The target is a bacterial virulence associated protein.

Target sequence: MHQKSLRTPSNRRPTLPGEILVEEFLVPLGITQSAFSAHIGITAARLSEIIHGKRALTIDTALRFERALGMDAETWLRLQLSVDLYDAKHGELAKIAASIKPIKPQKTA

Starting minibinder sequence: MIDLERISRMTSPEDVVRELIERYADTDDRDEMVSDARKVLRIMDIDDPDEIARVIARGLNAYRRRRR

Modelled complex:
């Protein structure tokens, strides 16, 4: 590919909510993933999938995180939104979006 | 209500964390601390979700360490 803009194409995938959960909460607090999942009433498998980015953080789970850890659900959900948008823009949806033309302003007489 | 004049003089997210810990040290209202942290970070033009989450998390962790 010979076409180049002044912006480099390198991007970093945003931090997963699960990375924040582990790095900033579970590890410093000394809480295992198994114990945390039991504490908030979700399966260990569901929590593992969220931590590894295999399952999106839902509003329900974000509220459970808020109650247990004190960080508000909105902050948790914004982490997930950043990841979801990044993945969409770098995946198949980017091809579909590229085929959609902007709506042109209507010419008036 | 947090003192926005005092916070506007802060130069780093870590200063925000320290101020919030001190201001809320005698309360159990973590929701108010977190809400104020988000407002202050927005005033500082910090809108990266990762940075916001880490600042809030570290504030909460510092708060927990100060209790007996």
């Amino acid at each position: 590919m010979h076409q180049k803009s002044l912006r480099t194409p390198s991007n970093r995938r945003p931090t997963l909510p699960g990375e924040i959960l582990v790095e900033e909460f579970l590890v410093p607090l000394g809480i295992t993933q198994s114990a945390f999942s039991a504490h908030i009433g979700i399966t260990a498998a569901r929590l593992s999938e969220i931590i590894h980015g295999k399952r999106a953080l839902t509003i329900d789970t974000a509220l459970r995180f808020e109650r247990a850890l004190g960080m508000d659900a909105e902050t948790w959900l914004r982490l997930q939104l950043s990841v979801d948008l990044y993945d969409a823009k770098h995946g198949e949806l980017a091809k579909i979006a590229a085929s959609i033309k902007p709506i042109k302003p209507q010419k008036t007489a | 209500m947090i003192d926005l004049e005092r916070i506007s003089r802060m130069t780093s997210p870590e200063d925000v964390v320290r101020e919030l810990i001190e201001r809320y040290a005698d309360t159990d209202d973590r929701d108010e601390m977190v809400s104020d942290a988000r407002k202050v970070l927005r005033i500082m033009d910090i809108d990266d979700p990762d940075e916001i989450a880490r600042v809030i998390a570290r504030g909460l962790n510092a708060y927990r360490r100060r209790r007996r």

All structures and outcomes here are computed predictions, unverified by measurement.

Problem: What happens to binding when the binder carries R38->G and P49->E?

Solution: It likely goes down, so the starting design remains the baseline. In helix 3, R38 forms salt bridges with the target's D72 and E74, and glycine loses both. In helix 4, E49 adds a salt bridge to target R78, and binder R42 also gains contacts, but apparently these don't cover the loss.

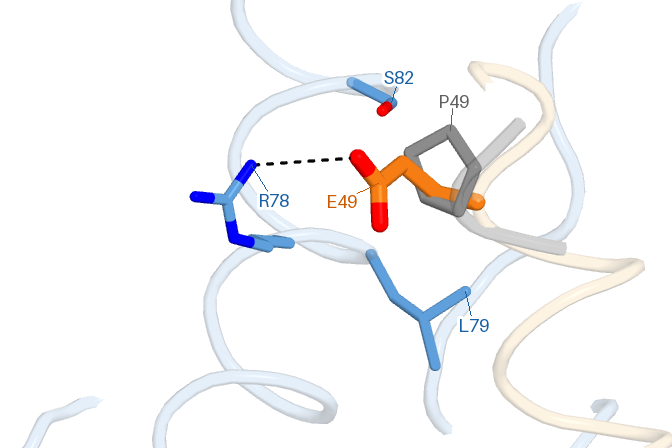
P49->E with target R78, L79 and S82, showing the old side chain in gray, the new one in orange and target residues in blue. Only one of the repeated predictions is pictured each time, with dashes for its possible hydrogen bonds; the text goes by what most predictions agree on, which may be fewer bonds.

Problem: Does R23->Q build on what the baseline does well, or undermine it?

Solution: It is predicted to keep pace, and the baseline stands. Neither arginine nor glutamine makes lasting contact with the target from this helix 2 position.

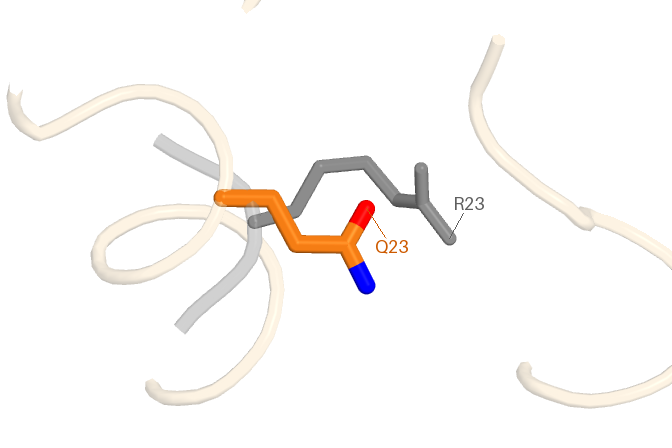
R23->Q, with the old binder laid onto the new pose and no target residue close enough to draw.

Problem: Suppose we introduce R30->F, R54->Q, R58->F and L60->A. What happens to binding?

Solution: Predicted binding falls sharply, and the mutant cannot be placed reliably on the target. R30 only grazes the surface, but in helix 4, R54 pairs with the target's E23 and E24, R58 with E24, and L60 rests against target F25, G70 and M71. Removing those charges and that hydrophobic bulk together probably costs too much.

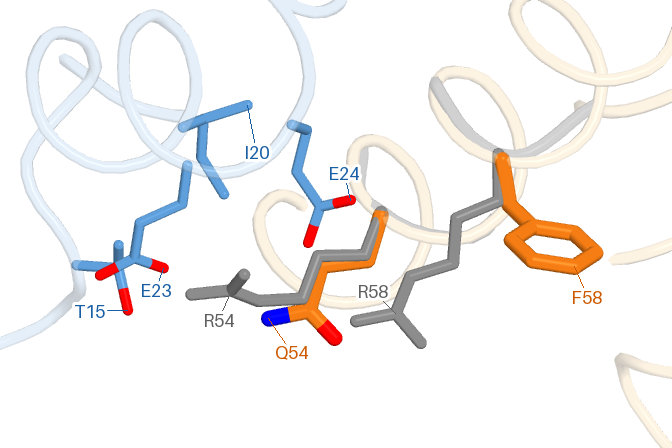
R54->Q and R58->F overlaid on the baseline pose, with target T15, I20, E23 and E24.

Problem: How does binding change in the R30->E, R64->P mutant?

Solution: It likely drops a long way, with no convincing bound arrangement. R64 normally hydrogen bonds to the backbone of target L69. Proline cannot do that and may distort helix 4, though the charge reversal at binder position 30 could also contribute.

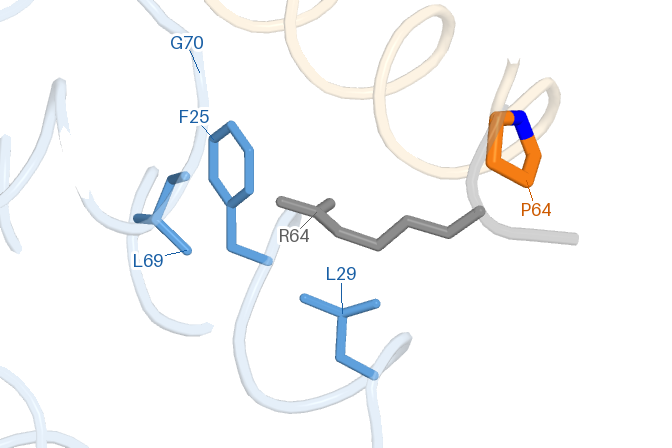
R64->P with target F25, L29, L69 and G70.

Problem: Does L60->F add to the baseline's strengths or undermine them?

Solution: It undermines them, weakening predicted binding. Phenylalanine keeps leucine's contacts with target G70 and M71 but loses F25, while binder P49 slips off target R78. The ring may fit poorly among its present neighbours.

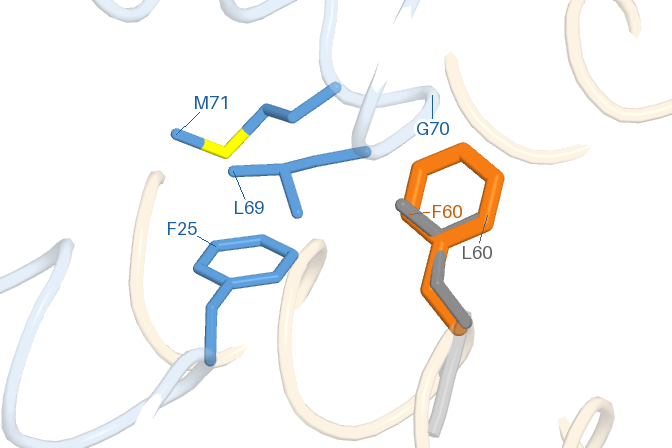
L60->F with target F25, L69, G70 and M71.

Problem: Say we make D31->E, I52->M, R54->H and L60->P. How does binding respond?

Solution: Modelled binding decreases steeply, and no dependable complex emerges. Proline replaces a packing residue within helix 4, where it probably bends the backbone, and histidine is a poor substitute for R54's salt bridges to target E23 and E24. The other mutations look milder, but none is tested separately.

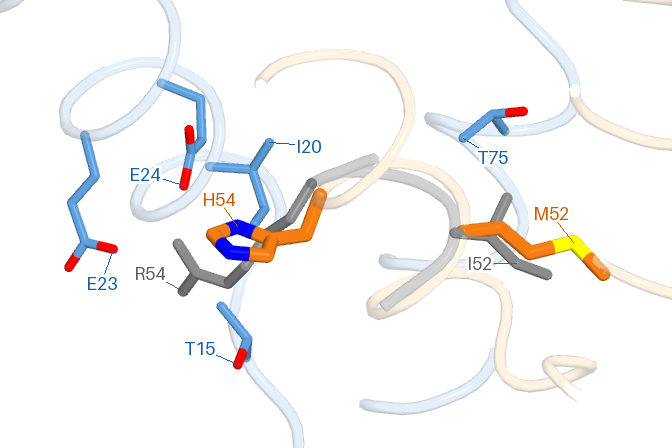
R54->H and I52->M overlaid on the baseline pose, with target T15, I20, E23, E24 and T75.

Problem: What happens to binding with T11->D, V34->K, R38->N and I52->R?

Solution: It likely goes down. In helix 3, K34 touches target D72 as valine does, but N38 gives up the salt bridges to D72 and E74, a plausible cause. Neither R52 nor the loop residue D11 holds on to the target.

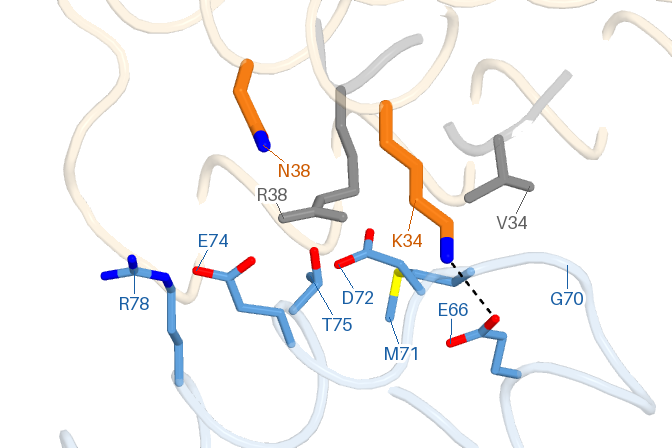
R38->N and V34->K with target E66, G70, M71, D72, E74, T75 and R78.

Problem: Do I56->F and A57->Y undermine the baseline or build on it?

Solution: They are predicted to undermine it severely, leaving no trustworthy placement. In the baseline's helix 4, I56 lies against target M71, and A57 against E24 and F25. Two aromatic rings may be more than this face can accommodate.

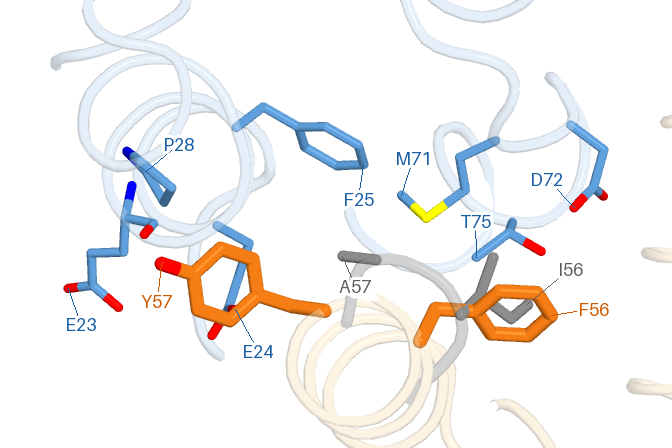
A57->Y and I56->F overlaid on the baseline pose, with target residues including E24, F25 and M71.

Problem: If we introduce R38->H and D50->E, what happens to binding?

Solution: Predicted binding increases, and this mutant becomes the baseline. H38 trades arginine's salt bridges for hydrogen bonds to target D72 and T75, and may ease repulsion from target R78, which now hydrogen bonds to the backbone of binder D47. In helix 4, E50 keeps aspartate's contacts with target T15. Either mutation could be responsible for the gain.

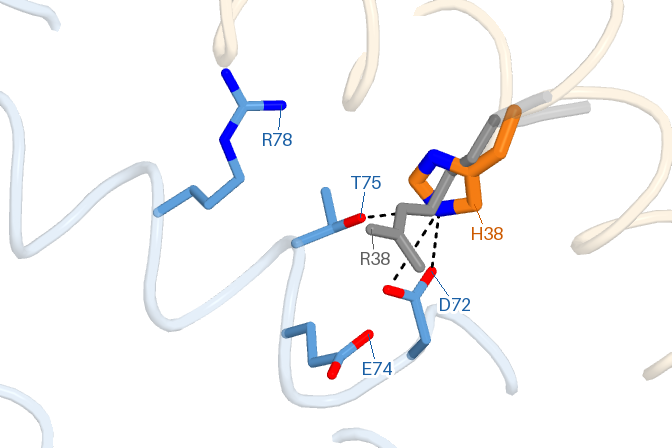
R38->H with target D72, E74, T75 and R78.

Problem: How does binding fare with P49->V, A53->L, A57->V and R58->L?

Solution: It likely plummets, with no reliable fit to the target. A53 sits against target M71 and L79, and A57 against E24 and F25, so larger side chains may push helix 4 away. L58 also cannot keep the salt bridge to target E24.

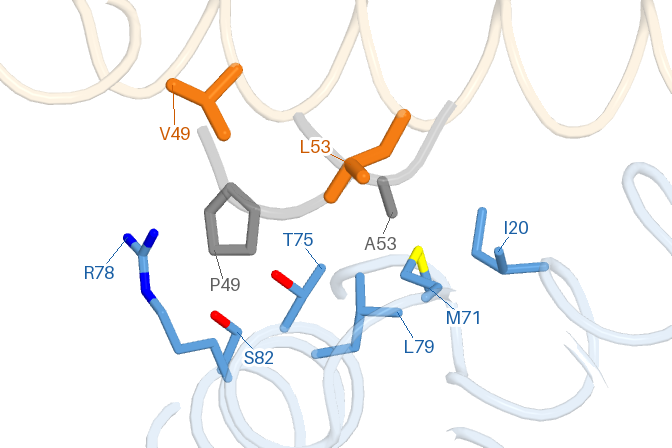
A53->L and P49->V overlaid on the baseline pose, with target residues including M71, R78 and L79.

Problem: Does V34->Y build on the baseline or undermine it?

Solution: It builds on it, improving predicted binding, and is carried forward. Valine contacts only target D72, while tyrosine also reaches G70 and hydrogen bonds to its backbone. That reach seems to outweigh some lost packing at binder H38 and P49.

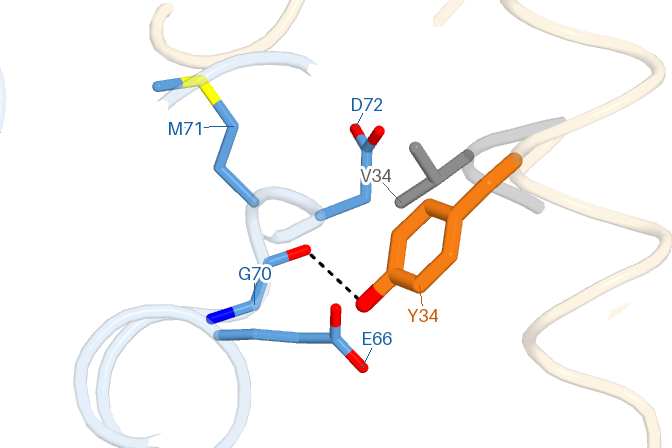
V34->Y, with the old binder laid onto the new pose, beside target E66, G70, M71 and D72.

Problem: Suppose we add E32->G and L60->F. Where does binding go?

Solution: Computed binding decreases greatly. This time F60 has no lasting hold on the target, and binder Y34 loses its hydrogen bond to target G70, although new contacts form elsewhere. Position 32, in helix 3, makes no stable contact before or after.

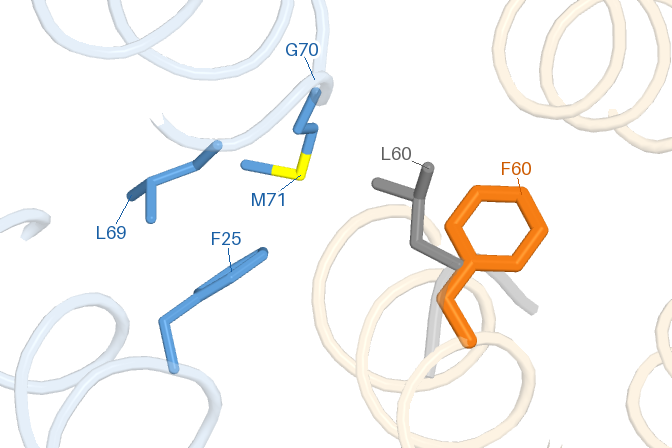
L60->F in the double mutant, with target F25, L69, G70 and M71.

Problem: What happens to binding in the L60->T mutant?

Solution: It likely goes far down. Threonine loses leucine's packing against target F25, G70 and M71, probably because it is shorter and more polar. The effect spreads to helix 3, where Y34 and H38 lose their hydrogen bonds to target G70 and T75, respectively, and new polar contacts apparently fail to compensate.

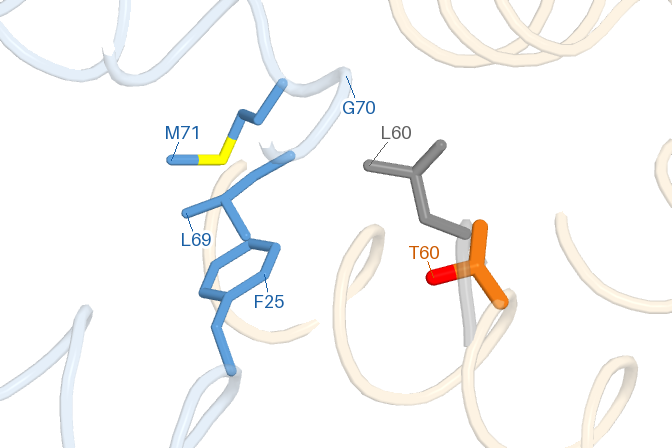
L60->T with target F25, L69, G70 and M71.

Problem: Do T11->P, E32->G, I56->L and L60->F undermine the baseline or add to it?

Solution: They add to it: predicted binding improves, and all four join the baseline. L56 keeps the contact with target M71 and adds T75, while F60 touches G70 and M71 but no longer F25. P11 and G32 make no lasting contact. Since E32->G with L60->F fares badly as a pair, T11->P, I56->L or both must change the picture. Position 56 is one helical turn from 60, so leucine there may help the ring fit.

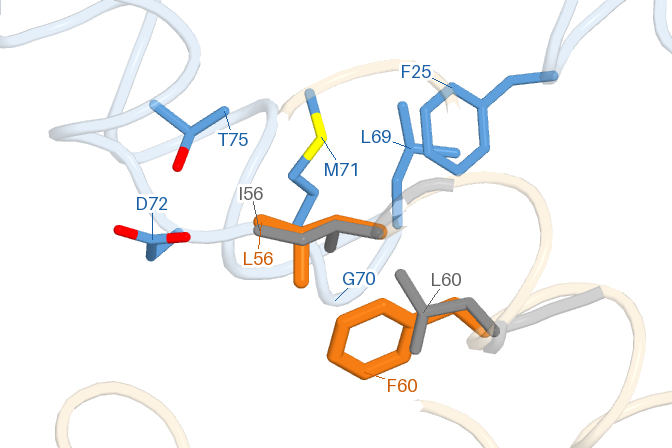
L60->F and I56->L with target F25, L69, G70, M71, D72 and T75.

Problem: Say we introduce L56->S. What does binding do?

Solution: It is expected to fall sharply. Serine lets go of target M71 and T75, even as binder P49 regains contact with target R78. A small polar side chain apparently cannot fill this hydrophobic spot.

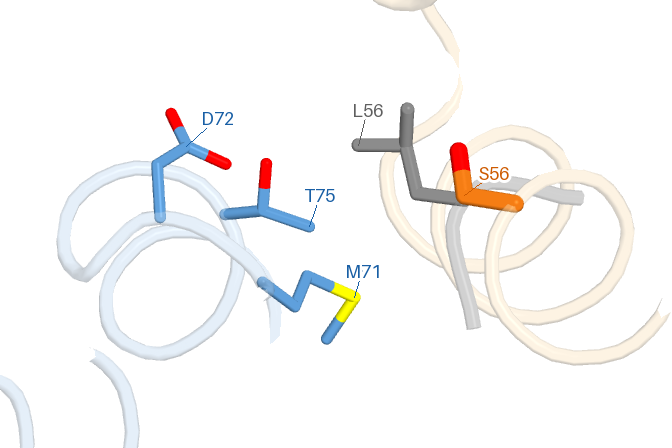
L56->S with target M71, D72 and T75.

Problem: How does binding change with Y34->L and A57->Y?

Solution: It likely drops steeply, and the binder's placement becomes uncertain. Leucine cannot make Y34's hydrogen bond to target G70, and tyrosine at 57 may crowd target E24 and F25. The two effects cannot be separated here.

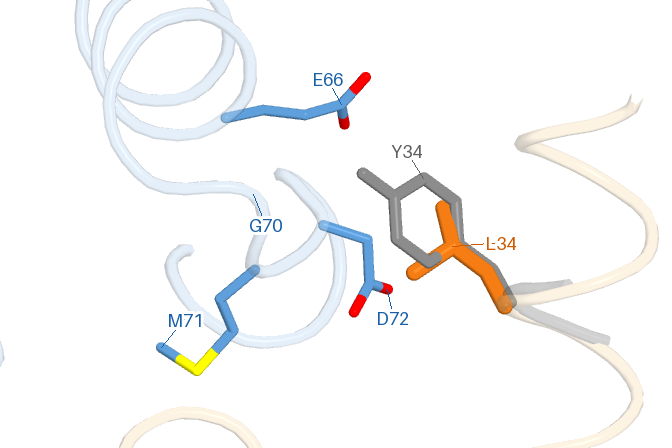
Y34->L overlaid on the baseline pose, with target E66, G70, M71 and D72.

Problem: Do R30->E, D47->A, I52->Y and N61->L build on the baseline or undermine it?

Solution: They are predicted to undermine it badly, with no credible complex. In this baseline, R30 hydrogen bonds to the backbone of target G70, and N61, in helix 4, to that of E24. Losing those bonds may matter more than changing I52 or the loop residue D47, which only brush the target.

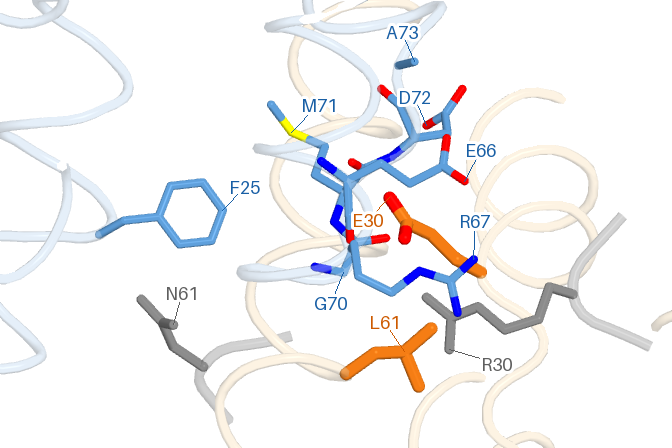
N61->L and R30->E overlaid on the baseline pose, with target residues including F25, E66, R67 and G70.

Problem: If we make F60->P, what happens to binding?

Solution: Predicted binding decreases drastically, and no clear bound position emerges. Proline removes the ring that lies against target G70 and M71 and, lacking a backbone NH, probably disrupts helix 4 as well.

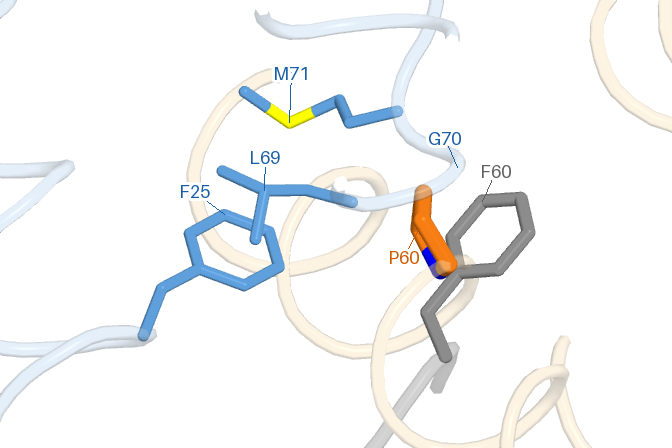
F60->P overlaid on the baseline pose, with target F25, L69, G70 and M71.

The best design carries T11->P, E32->G, V34->Y, R38->H, D50->E, I56->L and L60->F, and is predicted to bind far better than the starting design.

Final sequence: MIDLERISRMPSPEDVVRELIERYADTDDRDGMYSDAHKVLRIMDIDDPEEIARVLARGFNAYRRRRR

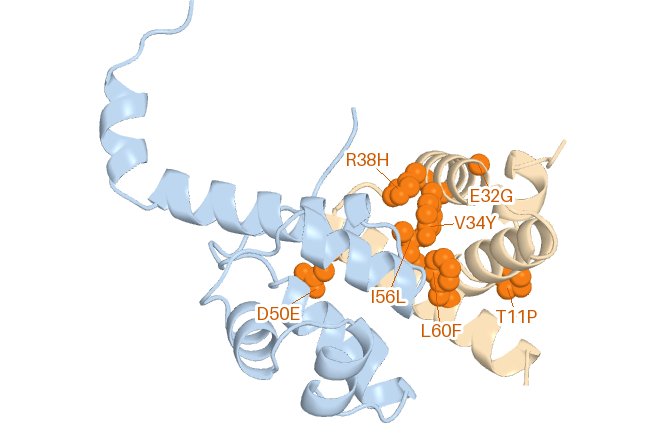
The final complex, with the target in pale blue, the binder in pale orange and side chains that differ from the start as orange spheres.

For this target, the predictions favor a helix with a hydrophobic centre and polar edges. Binder positions 56 and 60 suit sizeable nonpolar side chains against target M71, chosen together: phenylalanine at 60 does well only in the mutant that also has L56 and P11. Positions 53 and 57 appear best left as alanine, although larger residues are tried only alongside other mutations.

Around that centre, the favored design keeps R54 and R58 opposite the target's acidic E23 and E24 patch, E50 bonded to target T15, and R30, N61 and R64 bonded to the target backbone. On helix 3, tyrosine at 34 is the one gain shown in isolation, and position 38 seems to need a polar side chain that reaches target D72, as histidine does. The predictions argue against proline in the middle or late part of helix 4, small polar residues at 56 or 60, bulk at 53 or 57, and removing the positive charges at 54 and 58.